Interviewer: The target is a helicase associated domain-containing protein from Streptomyces, possibly just one domain of it: MGSAPTSQSRRRRQEPGPQQRRDGDGGGTAAGPRRQRPGRLSSAVGERHARSWAADHGHLCPPIKIVRDGFPLGKWLDSQRQLAKKRTSPSPTQQVLATIDPWWNPPWPILWQRAYHHAHTHPRHPVARQWLHNQQRGWPLLHPHQQHLLTTASLLSM

The starting nanobody, numbered sequentially along its chain, is: QVQLQESGGGVVGPGGSLRLACAFSGRTSSILGSAWFRQTPGEERDFVAAIAWFGDITSYGDFVEGRFTITRDNAKNTVNLQMNFLKPEDTADYYCAASKGTAVIANPDYWGQGTQVTVSS

In silico complex, binder last:
């Protein structure tokens, strides 16, 4: 497998319509009216709950168990992260999520990002203080953007 | 406890340029990003541009069409919006906002007072 293709192959590769990537929605055709296109309704509902969560909490990294108004938001976001691993470019839903929070799907473990948001919100909590101490002890192993998050919020001074 | 002060608004002809600045003061260490919004009378605020402190990630509203650039000057503790090729429909009150979260656009925690931009012949 050679290096990245030329610019012409980039332009041509984005042209297939979204319908082929949807795989024809396994449940959409056979169901009654309320089951029509459940994937599309789920995506729009998920995006709405994601915006509501981000407006309240400042990020898109809720604990996986979080349910908002009956919607399993934590699991839904995790499924979007798993789908993103299989794509070369973001889906329309993933573009919306990145617009809301550019770190919705960070290049480090999501558990790290969740711990970061907890520590930023509750810096005096004993769990957060221990976590921050551990980050300082492991500083050279952190991604540069993890380091920036910790220093920008003054959670750790180096 | 964070204060934001916009400056740089004014009157300019179509096709002209303006540079808005947002100066941060107070306890700014918890801020993770900033954004510009605009509002015309009787309408909701529209998102213009955002910049996250971590990685200097920027995003823009669709209507910007490459005409505006948001930048951060950490030494001066300011965020700037360079607006080029201004159109009459860009006429609005422009507001700076700041967020304590990474969802900068969705979670504005602090607002400035606004600065008027008028584009007319």
């Amino acid at each position: 497998m050679g290096s990245a293709p030329t610019s012409q192959s980039r332009r041509r590769r984005q042209e297939p319509g979204p319908q082929q990537r949807r795989d024809g929605d396994g449940g959409g055709t056979a169901a009654g009216p309320r089951r029509q296109r459940p994937g599309r309704l789920s995506s729009a509902v998920g995006e709405r709950h994601a915006r509501s969560w981000a407006a309240d909490h400042g990020h898109l990294c809720p604990p996986i168990k979080i349910v908002r108004d009956g919607f399993p938001l934590g699991k839904w976001l995790d499924s979007q992260r798993q789908l993103a691993k299989k794509r070369t470019s973001p889906s329309p839903t993933q573009q919306v999520l990145a617009t809301i929070d550019p770190w919705w799907n960070p290049p480090w473990p999501i558990l790290w990002q969740r711990a970061y948001h907890h520590a930023h919100t509750h810096p005096r909590h004993p769990v957060a203080r221990q976590w921050l101490h551990n980050q300082q002890r492991g500083w050279p192993l952190l991604h540069p953007h993890q380091q920036h998050l910790l220093t920008t919020a003054s959670l750790l001074s180096m | 406890q964070v204060q934001l002060q916009e400056s740089g608004g004014g009157v300019v002809g179509p096709g002209g340029s303006l540079r808005l600045a947002c100066a941060f003061s107070g306890r700014t260490s918890s801020i993770l990003g900033s954004a510009w919004f605009r509002q015309t009378p009787g309408e909701e605020r529209d998102f213009v541009a955002a910049i996250a402190w971590f990685g200097d990630i920027t995003s823009y509203g669709d209507f910007v069409e490459g005409r505006f650039t948001i930048t951060r000057d950490n030494a001066k503790n300011t965020v700037n919006l360079q607006m080029n090729f201004l159109k009459p429909e860009d006429t609005a009150d422009y507001y700076c906002a700041a967020s304590k979260g990474t969802a900068v656009i969705a979670n504005p925690d602090y607002w400035g007072q606004g600065t008027q931009v008028t584009v007319s012949s």

Designer: All structures and binding outcomes here are computed, and none is measured.

Interviewer: The first mutant is T102→K + N107→T, in CDR3. T102 hydrogen-bonds to the target's G58 and D101 and rests against W103 and H117, while N107 bonds to the A55 backbone and contacts G58. How would you characterise the outcome?

Designer: Predicted binding is greatly impaired, with no reliable pose. Either change could disrupt those closely fitted hydrogen bonds.

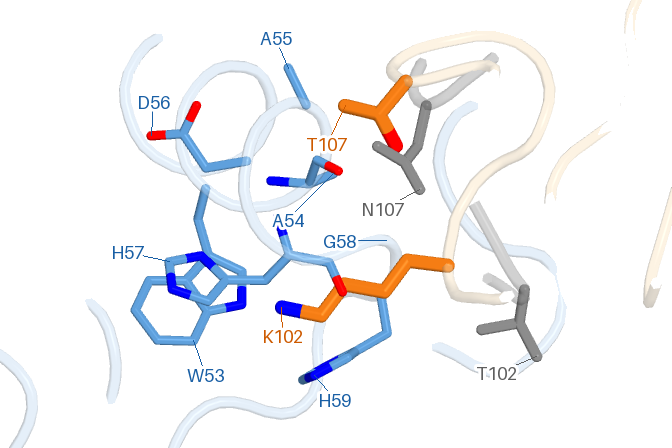
T102→K + N107→T near target A55, G58 and H59, with old side chains gray, new ones orange and target residues blue. Throughout, dashed lines are the polar contacts of just the one model drawn; the description keeps to bonds found in a majority of the models.

Interviewer: T102→Y + V104→M replaces that same threonine and a CDR3 valine that grazes target I100. How does it rank against the start?

Designer: The start is predicted to bind far more strongly, and the mutant's placement is uncertain. Position 102 may lack room for long or bulky side chains, though neither mutant isolates it.

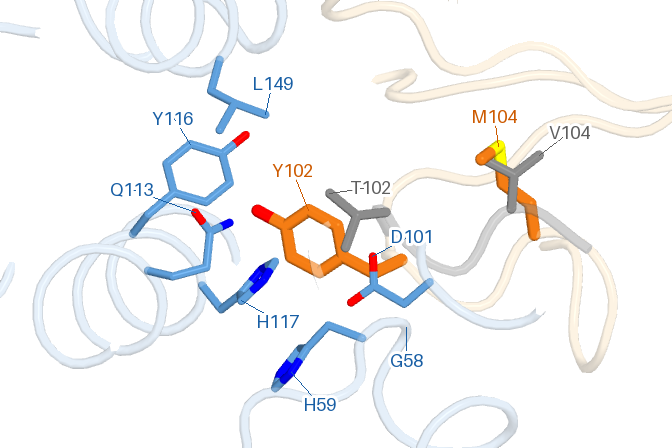
T102→Y + V104→M near target G58, D101 and H117.

Interviewer: In CDR1, S29 brushes target T152, A153 and S154, and S30 has a backbone hydrogen bond with H120. What does S29→F + S30→T do to the interaction?

Designer: It loosens it sharply in the prediction, leaving no dependable pose. An aromatic ring or a branched side chain might crowd this edge.

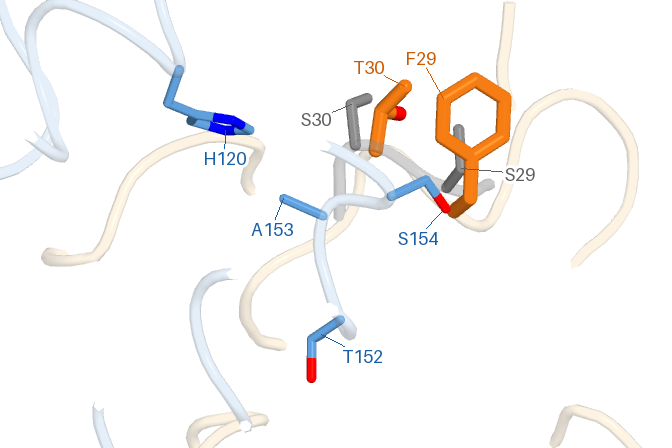
S29→F + S30→T near target H120 and T152 to S154.

Interviewer: S30→N + D109→Q changes that H120-bonding serine and a CDR3 aspartate with no lasting target contact. Would binding be better or worse?

Designer: Better, by prediction, so this becomes the running best. The pose shifts, N30 keeps the bond, and Q109 makes no consistent contact. The contacts don't explain the gain or which mutation supplies it.

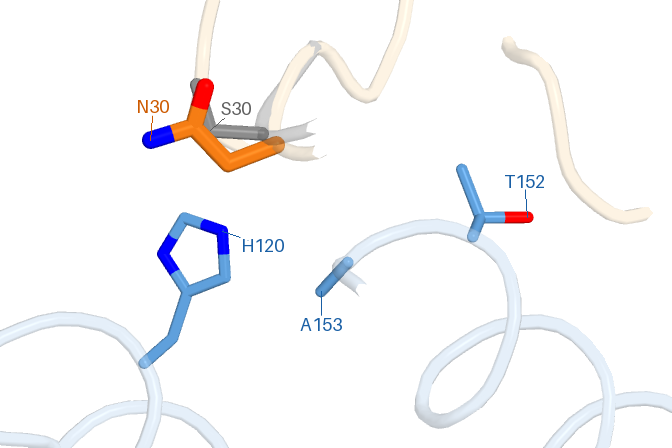
S30→N near target H120, T152 and A153.

Interviewer: N30→E + V104→F alters the residue bonded to target H120 and the valine skimming I100. Would it be preferred?

Designer: No, the running best is predicted to bind far better. In a shifted pose, E30 loses the H120 bond and only grazes T152, while F104 meets P102. The binder's L32, R45 and N107 gain contacts, but its W53 leaves target T152 and its A103 leaves I100. The new contacts apparently don't compensate.

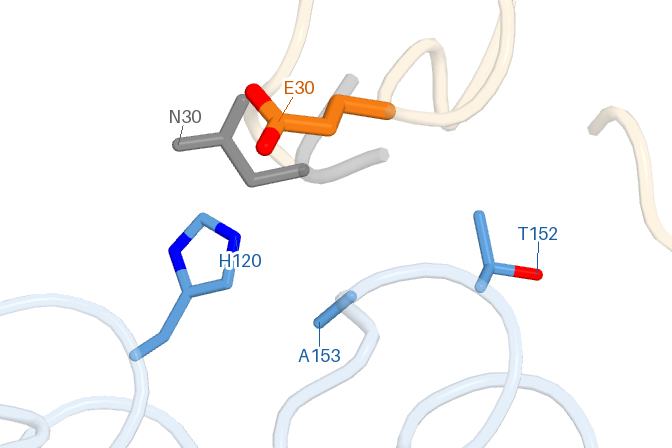
N30→E near target H120, T152 and A153.

Interviewer: G55 in CDR2 lightly contacts target H145 and H148. Suppose we introduce G55→P. Is binding predicted to drop?

Designer: No, it's predicted to stay about level, and the running best stands. P55 settles against target W103 and H145. However, binder F54 exchanges W103 and L149 for T152, and binder I57 loses W103, so gains and losses may cancel.

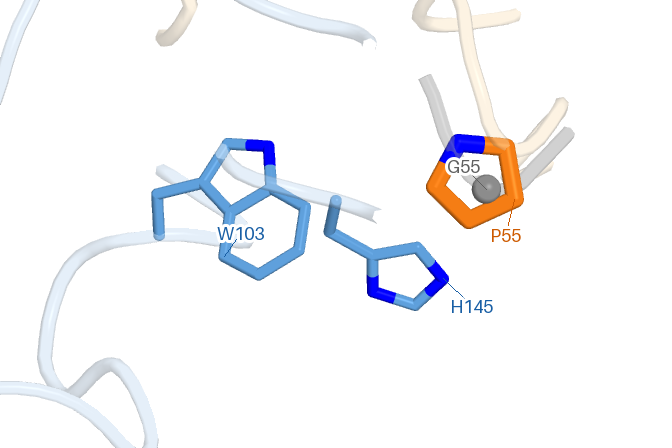
G55→P beside target W103 and H145.

Interviewer: G55→Y + A103→H changes that glycine and a CDR3 alanine, which pairs backbones with target G58 and lies against I100 and D101. What's the outcome?

Designer: Severely impaired binding is predicted, with no convincing pose. Backbone pairing needs a close approach that histidine could obstruct, although the tyrosine may also interfere.

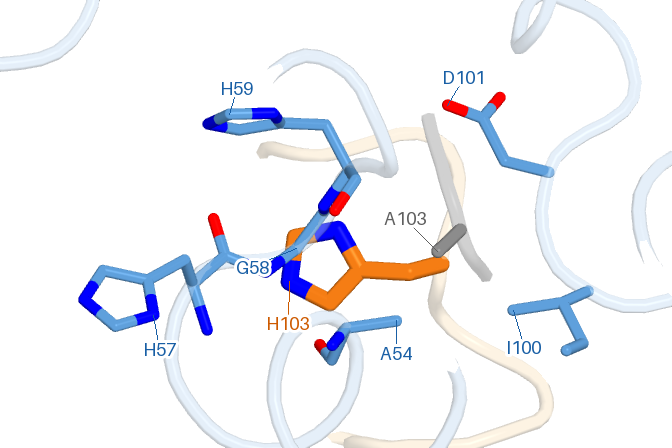
A103→H near target G58, I100 and D101.

Interviewer: A106 in CDR3 sits against target A54. Which binds more strongly, A106→E or the running best?

Designer: The mutant appears stronger in the model and becomes the running best. E106 keeps A54, reaches A55 and R51, and forms a salt bridge with R51. Glutamate's length and negative charge probably suit this helix and its positive arginine.

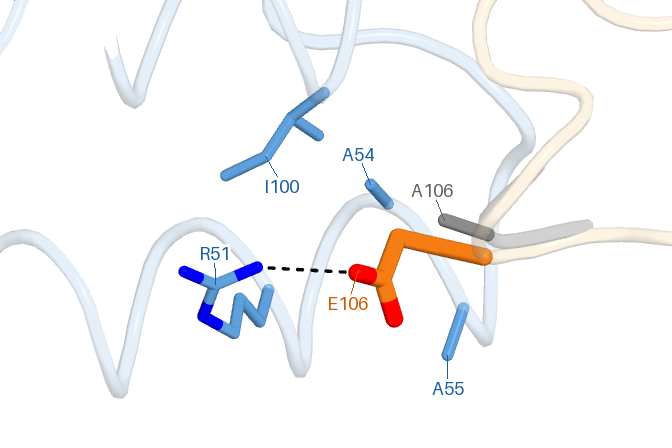
A106→E beside target R51, A54, A55 and I100.

Interviewer: In CDR2, G55 now just brushes target H145, and I57 lies against P102 and W103. What does G55→P + I57→F do?

Designer: It greatly tightens the predicted interaction, and both mutations carry forward. The pose shifts, with P55 against target P102 and W103, and F57 against T99 and P102. Binder F54 gains a backbone hydrogen bond with W103 and contact with H145, while binder A103 loses D101.

Proline alone made little difference earlier, so the gain may come from phenylalanine or from the pair. Plausibly, proline stiffens the loop while the aromatic ring covers the target's proline.

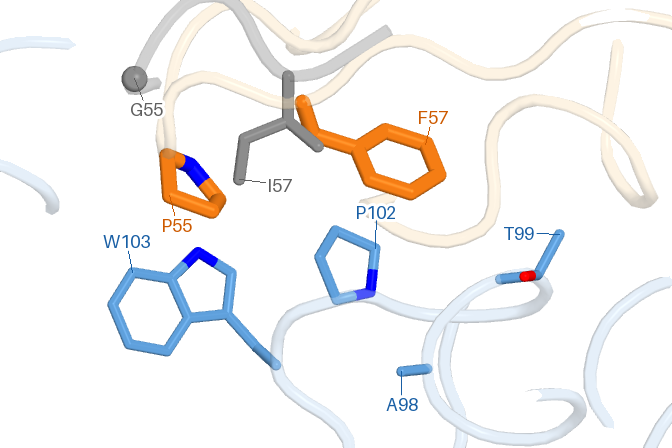
G55→P + I57→F near target A98, T99, P102 and W103.

Interviewer: L32 in CDR1 leans on target H120, and F57 covers T99 and P102. Better or worse after L32→I + F57→N?

Designer: Much worse, the model suggests, and no trustworthy pose emerges. Asparagine gives up a broad nonpolar face, and isoleucine branches closer to the backbone than leucine. Either could spoil the fit.

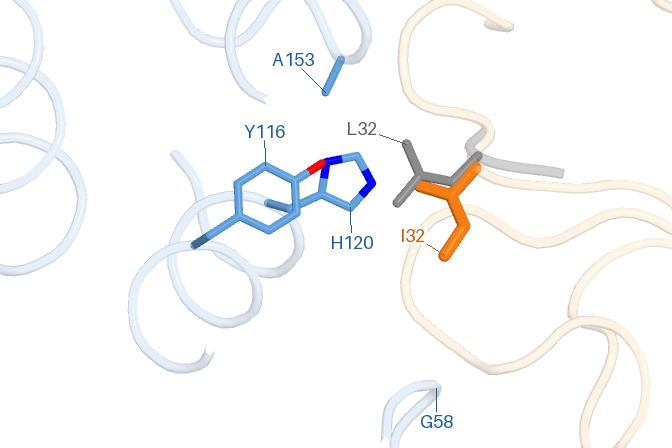
L32→I near target Y116, H120 and A153.

Interviewer: S29 still skims target T152, A153 and S154. Would S29→E be preferred?

Designer: No, their predicted binding is about equal, so serine stays. The pose shifts, and E29 only grazes T152 and A153. This position seems peripheral, with no evident partner for the charge.

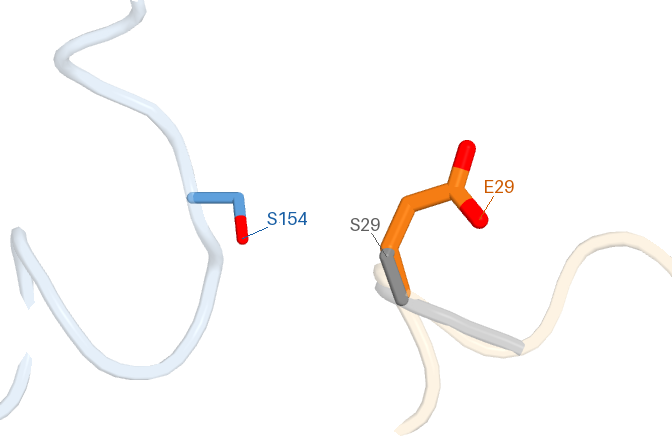
S29→E near target S154.

Interviewer: F54 in CDR2 has its backbone bond with target W103 and nestles among W103, H145, H148 and L149. With F54→M, is binding predicted to drop?

Designer: Yes, a drop is predicted, so phenylalanine stays. In a shifted pose, M54 keeps the bond and H148 and picks up T152, but loses the packing against W103, H145 and L149. A flexible chain probably fills this largely aromatic site less well than a flat ring.

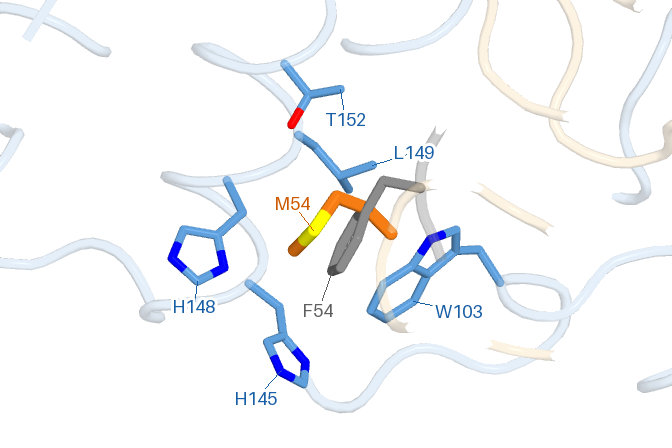
F54→M among target W103, H145, H148, L149 and T152.

Interviewer: A103 pairs backbones with target G58 and contacts I100, while N107 bonds to the A55 backbone and contacts G58. How would you characterise A103→L + N107→F?

Designer: Predicted binding is badly impaired, and the pose is unresolved. Leucine may crowd the backbone pairing, and phenylalanine's side chain can't make asparagine's hydrogen bond. Their effects can't be separated.

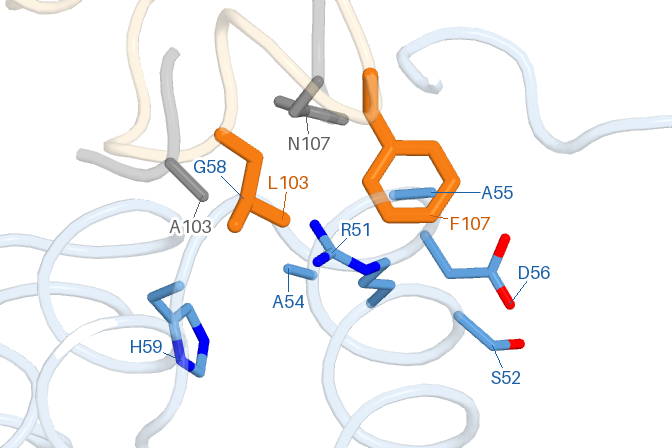
A103→L + N107→F near target A54, A55, G58 and H59.

Interviewer: P55 rests on target P102 and W103, and E106 lies along A54 and A55, salt-bridged to R51. Where does P55→D + E106→W rank?

Designer: The running best is predicted to bind far more strongly, and the mutant can't be placed reliably. Tryptophan can't form the salt bridge, and aspartate brings charge to a nonpolar patch, so both may contribute.

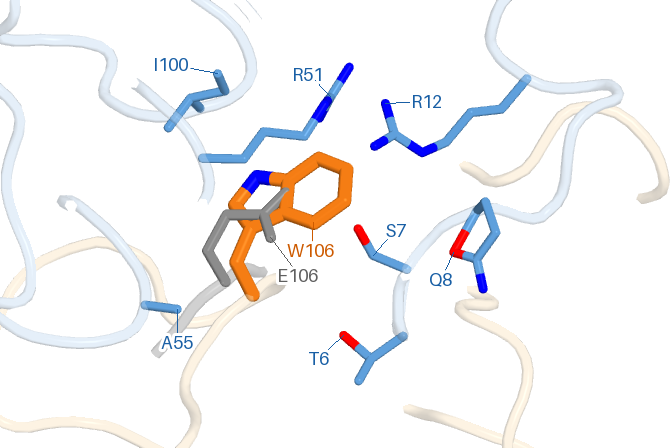
E106→W near target R51, A55 and I100.

Interviewer: What does L32→S, on its own, do to the interaction? That's the leucine against target H120.

Designer: It loosens the predicted interaction drastically, leaving no credible pose. Small, polar serine probably can't replace leucine's cover of the histidine ring, or perhaps its support of CDR1.

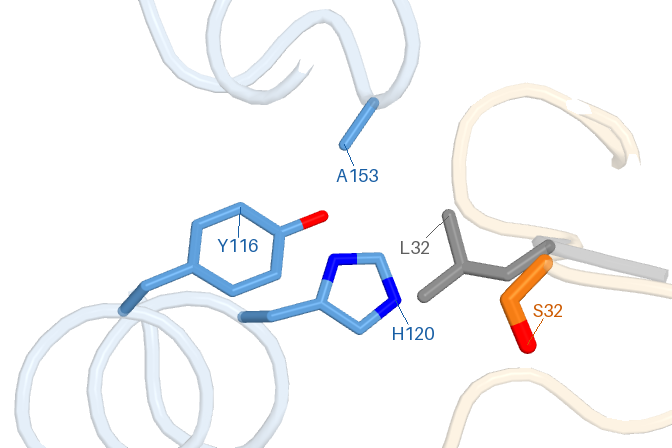
L32→S near target Y116, H120 and A153.

Interviewer: Which design is best overall?

Designer: The one carrying S30→N + G55→P + I57→F + A106→E + D109→Q. It is predicted to bind far better than the start, with a confidently modelled interface: QVQLQESGGGVVGPGGSLRLACAFSGRTSNILGSAWFRQTPGEERDFVAAIAWFPDFTSYGDFVEGRFTITRDNAKNTVNLQMNFLKPEDTADYYCAASKGTAVIENPQYWGQGTQVTVSS

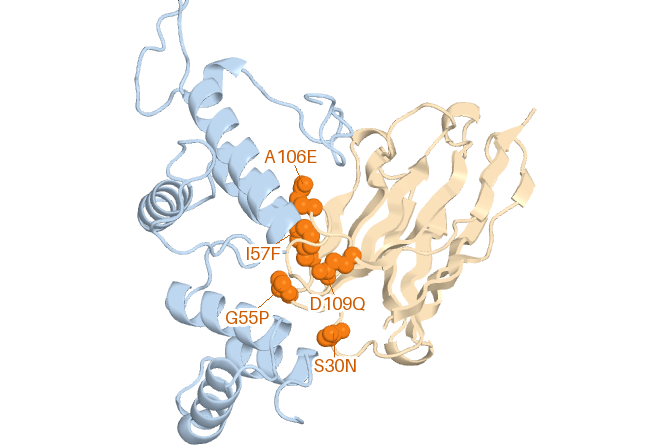
The final complex, with the target pale blue, the binder pale orange and the changed side chains as orange spheres.

Interviewer: What does this target want from a binder?

Designer: In CDR2, the predictions favor rings: F54 among the target's W103, H145, H148 and L149, with P55 and F57 together around its P102.

In CDR3, they favor an acidic residue at 106, facing target R51. They also support keeping small T102 and A103, which pair with the target's G58 backbone, and polar N107, which bonds to A55, though these were only changed in double mutants.

At target H120, they favor the binder's nonpolar L32 and the backbone hydrogen bonds from N30 and K100.

They argue against serine at binder position 32 and methionine at 54. Less certainly, they argue against bulk at 102 to 104, losing the hydrogen bond at 30 or 107, and giving up the ring at 57 or the charge at 106.